Nanobody designs against a cyanobacterial DUF4258 protein

Target, a DUF4258 domain-containing protein from Cyanophyceae: MAWKAEQEKREWHPATHSNRCFDIEKRLRDEGLDVKLVEYARTTDSILKVACIFEGPDADPHAERWKSYQETD

Starting nanobody, numbered sequentially along the chain: QVQLVESGGGVVQPGRSLRLSCAASGSIFRIDIMGWYRQAPGKQRELVASISDDGSYINYADSVKGRFTISRDNSKNTMYLQMNSLKPEDTAVYYCYAFIEPLGGPEPGRFTIYWGQGTQVTVSS

Co-folded model of the target and the binder:
Amino acid sequence: MAWKAEQEKREWHPATHSNRCFDIEKRLRDEGLDVKLVEYARTTDSILKVACIFEGPDADPHAERWKSYQETD
Amino acid sequence: QVQLVESGGGVVQPGRSLRLSCAASGSIFRIDIMGWYRQAPGKQRELVASISDDGSYINYADSVKGRFTISRDNSKNTMYLQMNSLKPEDTAVYYCYAFIEPLGGPEPGRFTIYWGQGTQVTVSS
């Protein structure tokens, strides 16, 4: 069964490639958030092809940071 | 069903070298990114190094750049960490990890993280 954003309960951020998931993890941890990259899955988006999925004490499934990344990434 | 096994840890004097290995086995369709975390007593786990499936993207923690080298041999599903110029602050349990799509898994292109059991590295005079 394919990964679907509307069913995802964990914090996630879109990215162009799985390698970018590590850049996102580093950025979040540099901000002082205790989160860890635990999974990535293909999306249906033609550009943001990967969903980077995070867990941890500071993970927030409602984080709005992915929206601002669309404007700057 | 998927298993990662570390080896190569031990006790060494400062300035010496160790090479860690991490072998992946089991029902594996594809291994993507692999890497190493470490955890010293009383500290959070720290990313040490990571490497992409074809080796084109490699990342190191600032504390180990120039001293540690990550590599992988995909024919053996094995990753290595060459640790040179070891310091007491490198003392930790080293955990390998890999993002793996298991054979017969529910979704193509979905990679989940798997962890090894850890191997102790102690740098002491």

All structures here, and every gain, loss or tie in binding, are computational predictions rather than measurements.

In the first step, Y97V was a predicted gain for binding. The binder's Y97, at the base of CDR3, had rested against target F22, whereas valine made no consistent contact. The binder's framework residues Y37 and L47 now reached F22 instead, and a few contacts elsewhere lapsed. Removing the bulky ring probably let F22 settle against the body of the nanobody. The V97 design became the parent for the next step.

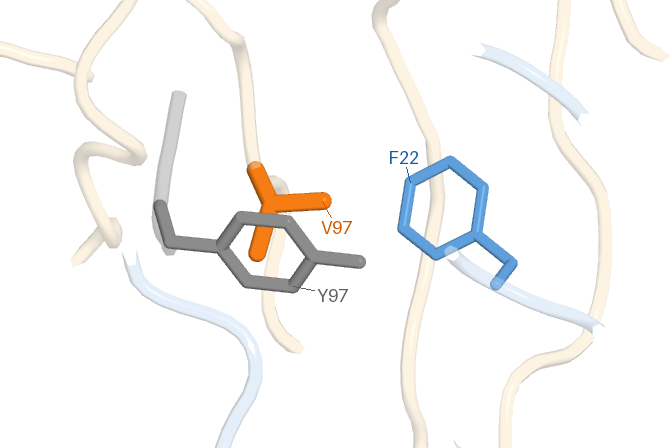
Y97V beside target F22, with the old side chain in gray, the new one in orange and target residues in blue. Throughout, dashed lines are the polar contacts of just the one model drawn; a bond that most other predictions lack is treated as absent in the text.

With F99V, in CDR3, the binder was predicted to underperform the parent by a wide margin. Its F99 had bridged F22 on the target's helix and L37, E39 and Y40 on the target's strand. The valine variant could not be placed reliably on the target, so its contacts are unknown. F99 stayed.

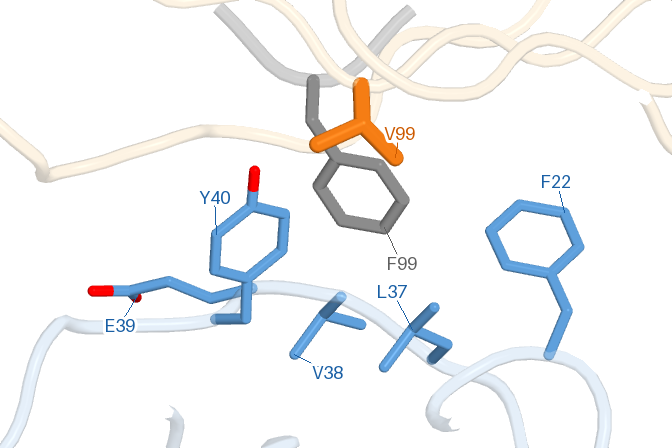
F99V with target F22 and L37 through Y40.

The D32Y+F99H form was expected to grip the target far less tightly and was dropped. The binder's D32, in CDR1, had hydrogen-bonded to target S18 and Y40. This variant put a large ring there and a more polar one at position 99. Either could have disturbed the fit, but no trustworthy complex emerged to tell them apart.

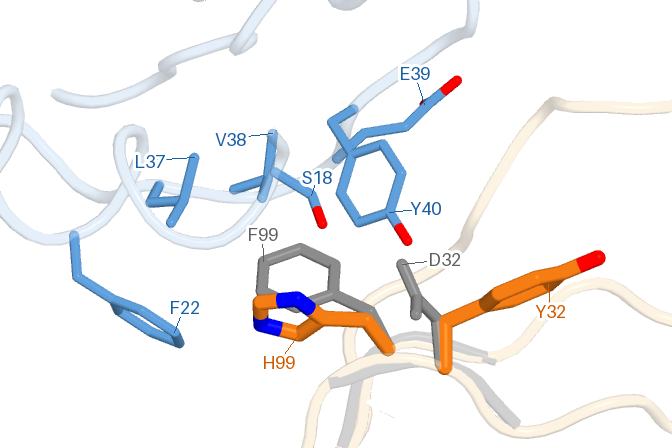
D32Y+F99H laid onto the earlier design's pose, with target S18, F22 and L37 through Y40.

S52G+G109D was a computed gain for binding, and both substitutions were kept. Binder position 52, in CDR2, had no lasting contact before or after. In CDR3, D109 preserved the glycine's backbone hydrogen bond to target R42 and also lay against that residue. An acid beside an arginine is a plausible source of the gain, although the two changes were not separated.

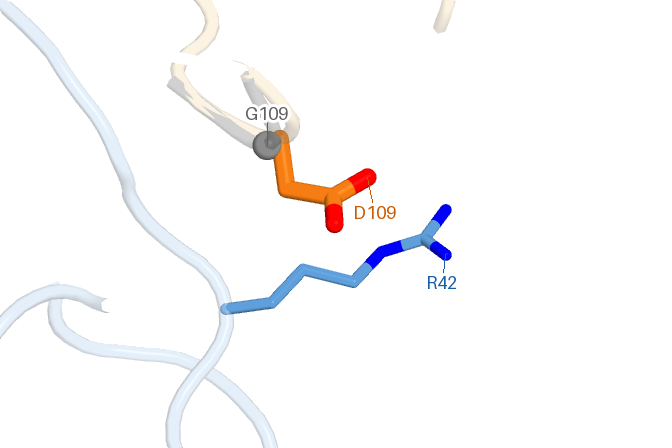
G109D beside target R42.

F99I left the binder far behind the parent in predicted binding and was discarded. Isoleucine still met target F22 and Y40 but lost L37 and E39, with the binder's I113 picking up L37. Like valine, isoleucine branches at the beta carbon, and bulk so near the backbone may fit this site poorly.

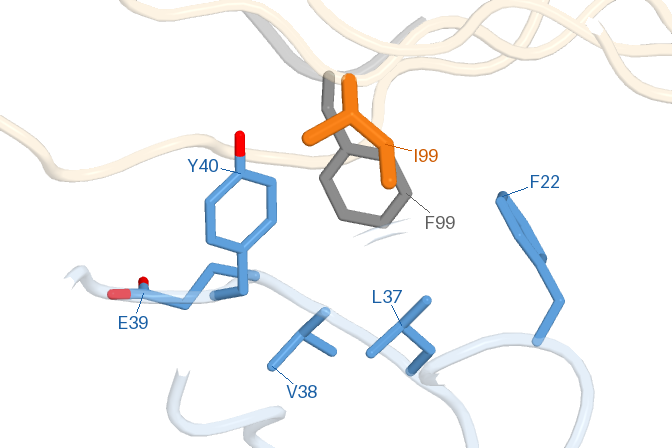
F99I with target F22 and L37 through Y40.

The D32T+F99A form was modelled to hold the target about as tightly as the parent, which was retained. The binder's T32 kept the hydrogen bond to target Y40 but not to S18, and A99 touched only Y40. Its neighbours appeared to compensate: binder I33 reached target Y40, V97 reached F22 and I113 reached L37. At least alongside T32, a large side chain at 99 was dispensable, which suggests that valine and isoleucine suffered from their shape more than their size.

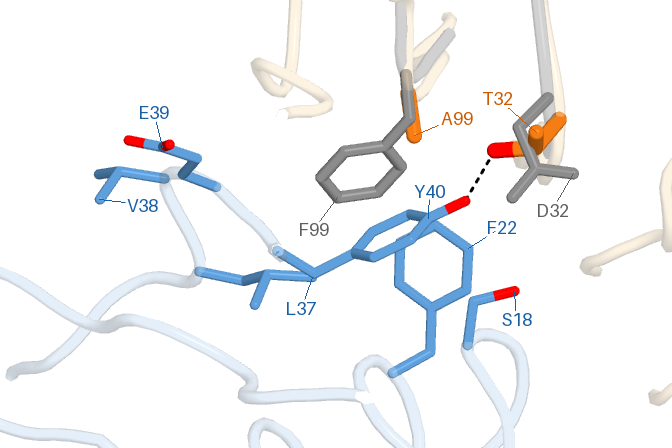
D32T+F99A with target S18, F22 and L37 through Y40.

F99L was predicted to be binding-neutral and was not adopted. Leucine contacted target F22 and Y40 and gave up L37 and E39, just as isoleucine had, so the partners alone do not explain their different outcomes. Leucine branches one carbon farther from the backbone, which fits the idea that beta branching was the problem.

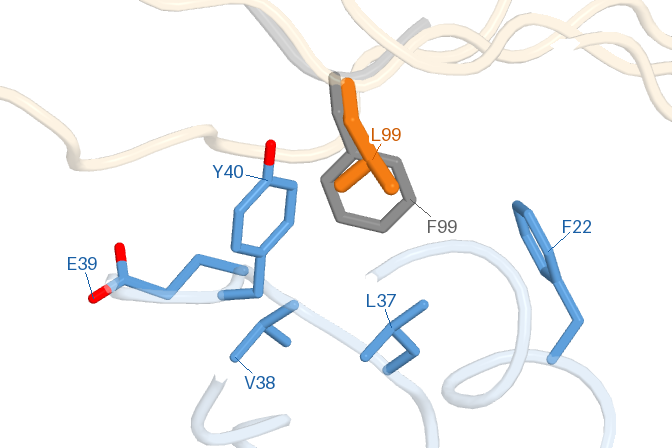
F99L with target F22 and L37 through Y40.

F99V was assessed again, now in the parent carrying G52 and D109, and fell far short of it in the prediction. Once more, no dependable binding arrangement was found without the phenylalanine's span from target F22 to Y40. The parent was unchanged.

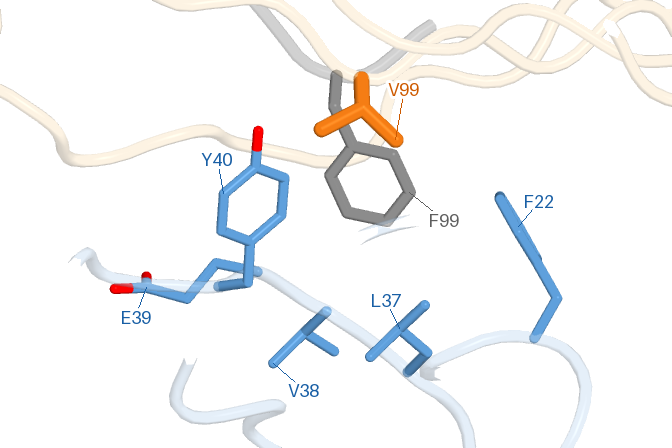
F99V with target F22 and L37 through Y40.

The I33P form was predicted to grip the target much more tightly and became the parent. In CDR1, proline touched the same target helix residues as isoleucine had: S18, N19 and F22. The differences lay around it. Binder D32 traded its earlier contacts with target Y40 for a hydrogen bond involving backbone, Y57 gained a backbone hydrogen bond to target N19, and V97 met target F22. Proline restricts the backbone and may have held the loop in a shape suited to the helix.

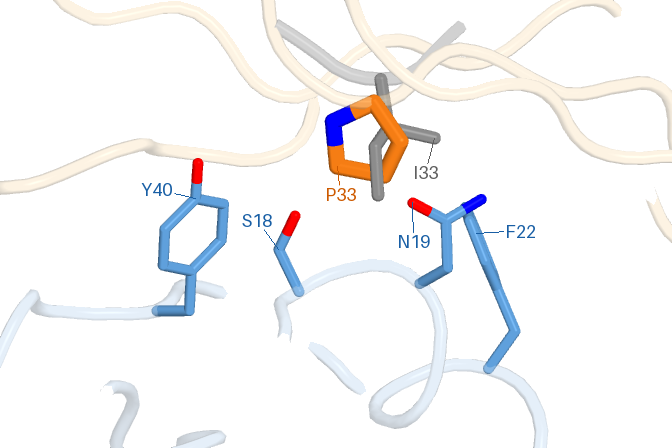
I33P with target S18, N19, F22 and Y40.

Y57R+F99M+I113L was neutral for computed binding and was not carried forward. In CDR2, R57 added a hydrogen bond to target H17 and kept the backbone bond to N19. The binder's M99 lay along target L37, E39 and Y40 but missed F22. L113, in CDR3, reached target F22 and L37 while preserving its backbone pairing with V38. A salt bridge that the parent made between its D109 and target R42 disappeared, so gains and losses may have cancelled.

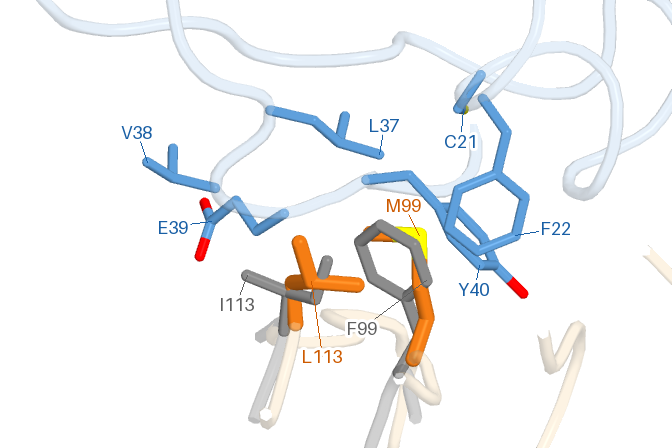
F99M and I113L with target C21, F22 and L37 through Y40.

With R30D+F111Y, the modelled binder underperformed the parent and was set aside. R30, in CDR1, had sat near the like charge of target R42, and the aspartate only grazed that residue. In CDR3, Y111 kept the phenylalanine's backbone bond to target Y40 and its contact with Y40 and R42, adding a hydrogen bond to R42. Both changes look favorable on paper, and their contacts do not explain the loss, though binder D32 did give up its backbone bond to target Y40.

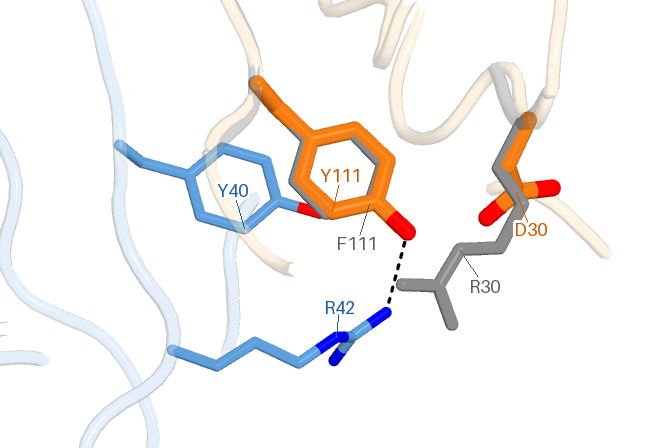
R30D+F111Y with target Y40 and R42.

The Y57H+F99K+P108F form had a far weaker predicted grip and was dropped. The binder's H57 still touched target N19 but lost H17 and the backbone bond. K99 contacted target S18 and Y40, abandoning F22, L37 and E39. In CDR3, P108 had just brushed target M1, and phenylalanine found no regular partner. A charge in the largely hydrophobic site at 99 is a likely culprit, but it was not tested alone.

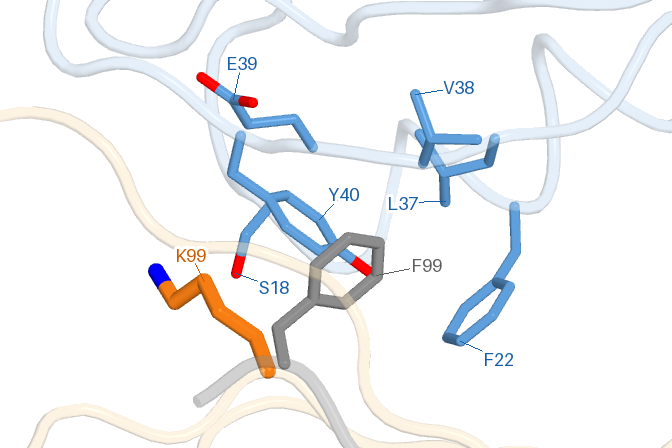
F99K with target S18, F22 and L37 through Y40.

R30Y+S50L+I51N was computed to be binding-neutral, leaving the parent in place. The binder's Y30 removed the like-charge pairing but scarcely met target R42, and position 51, in CDR2, remained marginal to target N19. Next to it, L50 added target N19 to the serine's contact with F22. However, binder P33 lost both of those partners, so the leucine may simply have taken over space already in use.

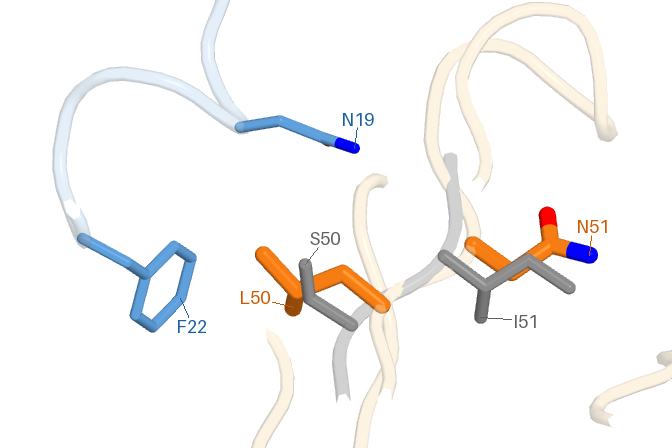
S50L and I51N with target N19 and F22.

Given P33F+F111S, the binder was predicted to fare far worse than the parent, and neither change was kept. Its F33 touched only target N19, losing S18 and F22. S111 retained the backbone pairing with target Y40 and added a hydrogen bond to it, but no longer reached R42. The salt bridge from binder D109 to target R42 also broke. An oversized residue against the helix and the loss of a ring over the strand could each have contributed.

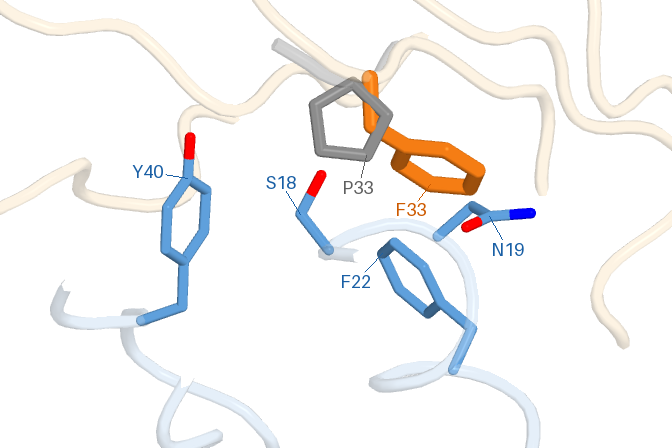
P33F with target S18, N19, F22 and Y40.

The I113R form was expected to hold the target far less tightly and was discarded. The binder's I113 had lain against target V38 and paired with its backbone. Arginine lost both interactions and formed a salt bridge with target D45 as the nanobody shifted position. Binder Y37, D109 and R110 also lost contacts with target E25, R42 and W3, respectively. A long, charged side chain seems incompatible with this hydrophobic stretch of the strand.

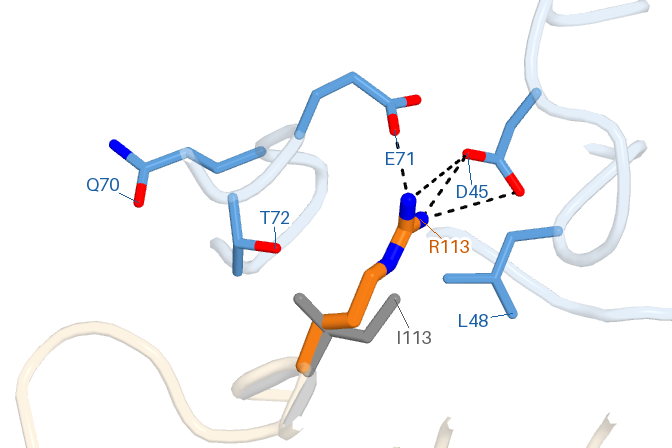
I113R, with the old binder laid onto the new pose and target D45, L48, Q70, E71 and T72 drawn.

S56G was neutral for predicted binding and was not taken up. Neither serine nor glycine at this CDR2 position engaged the target consistently, so there was little to gain or lose.

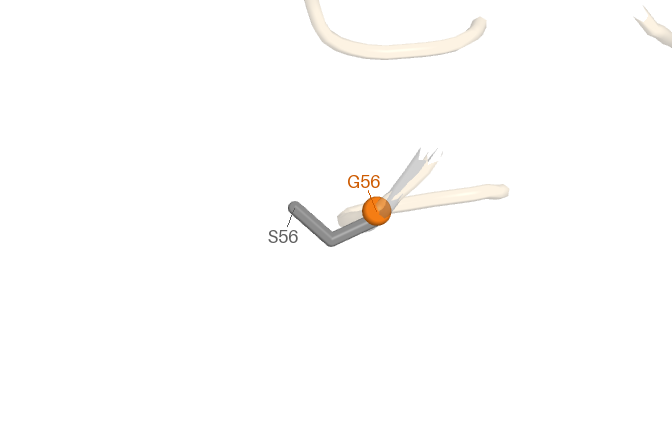
S56G, with no target residue near enough to be drawn.

With I51R+F99M+P102L, the binder was predicted to outperform the parent, and all three substitutions were carried forward. Its M99, flexible and unbranched, reproduced the phenylalanine's contacts with target F22, L37, E39 and Y40. R51 only skimmed target N19, and L102, in CDR3, stayed clear of the target. Elsewhere, binder D32 and N59 gained hydrogen bonds to target Y40 and D23, respectively, and I113 reached target L37, while D109 lost its salt bridge. The gain may reflect a general resettling of the interface and cannot be assigned to one substitution.

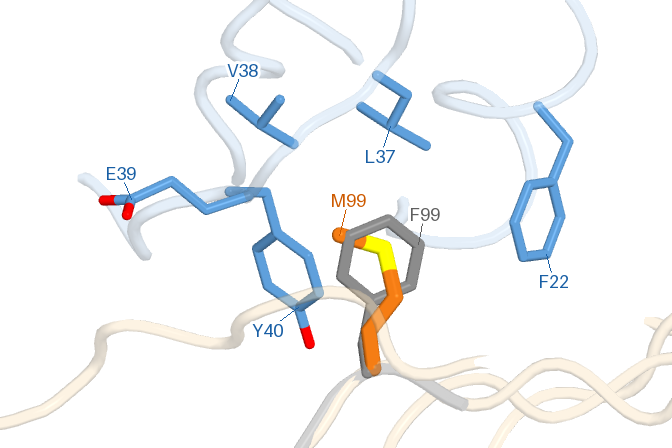
F99M with target F22 and L37 through Y40.

The Y57S form was modelled to grip about as tightly as the parent, which kept its tyrosine. Serine gave up target H17 and D73 but preserved contact with N19, including the backbone hydrogen bond. The ring's outer contacts therefore seemed to add little.

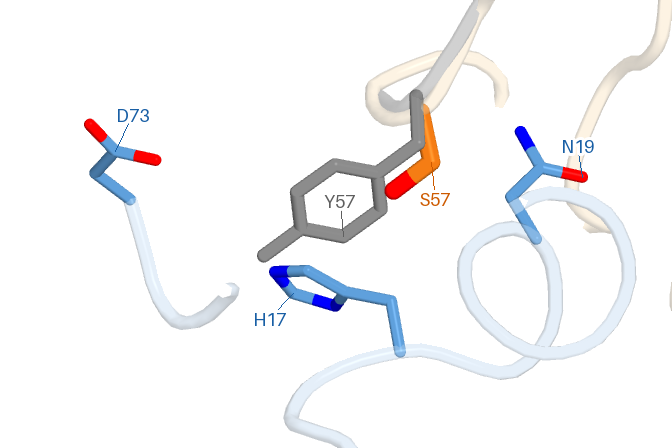
Y57S with target H17, N19 and D73.

V97Y+D109G, which restored two starting residues, was a large predicted loss for binding and was not kept. The binder's Y97 touched target F22 as valine had, but L47 and S50 lost their hold on F22, and P33 lost target S18. G109 kept only the backbone bond to target R42. A new salt bridge between binder R45 and target E25 did not make up the difference. Renewed crowding around F22 would agree with the first step, although the loss of the aspartate may also have mattered.

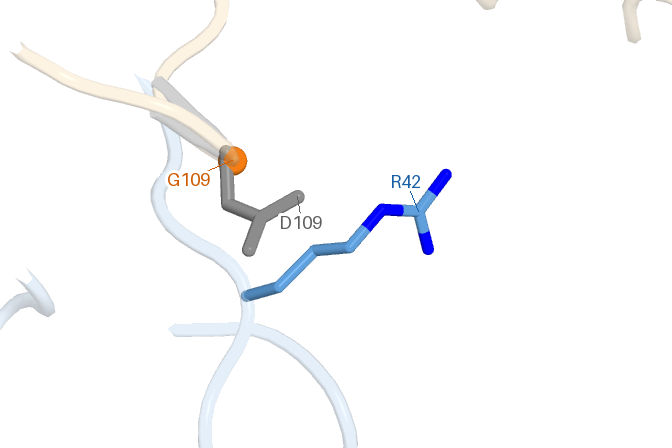
D109G beside target R42.

The best design overall carried I33P+I51R+S52G+Y97V+F99M+P102L+G109D. It was predicted to bind far better than the starting nanobody, with a confidently modelled interface.

Final sequence: QVQLVESGGGVVQPGRSLRLSCAASGSIFRIDPMGWYRQAPGKQRELVASRGDDGSYINYADSVKGRFTISRDNSKNTMYLQMNSLKPEDTAVYYCVAMIELLGGPEPDRFTIYWGQGTQVTVSS

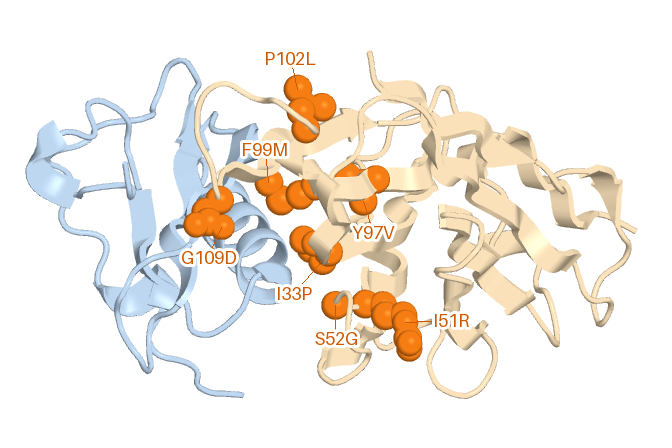
The final complex, with the target in pale blue, the binder in pale orange and side chains that differ from the start as orange spheres.

The predictions favor a binder that encloses F22 on the target's helix while pairing its CDR3 backbone with target V38, Y40 and R42. Around F22, they favor proline at binder position 33 and valine rather than tyrosine at 97, apparently leaving room for the binder's Y37, L47 and S50. Binder position 99, between helix and strand, suited methionine, phenylalanine or leucine, and tolerated alanine in one combination. Valine and isoleucine are the clearest things to avoid there, while histidine and lysine appeared only in combinations that fared badly.

Along the target's strand, the predictions favor an aliphatic residue rather than arginine at binder position 113. With less certainty, since these were never changed alone, they favor phenylalanine at 111 and aspartate at 109 beside target R42, and no large ring at 32 or 33. In the final model, binder D32 bonded to target S18, Y40 and R42, and binder R110 paired with target E39, though R110 was never varied. Binder positions 56 and 57 tolerated smaller residues. Extra hydrogen bonds or salt bridges did not reliably improve predicted binding, and the fit around the target's helix and strand appeared to matter more.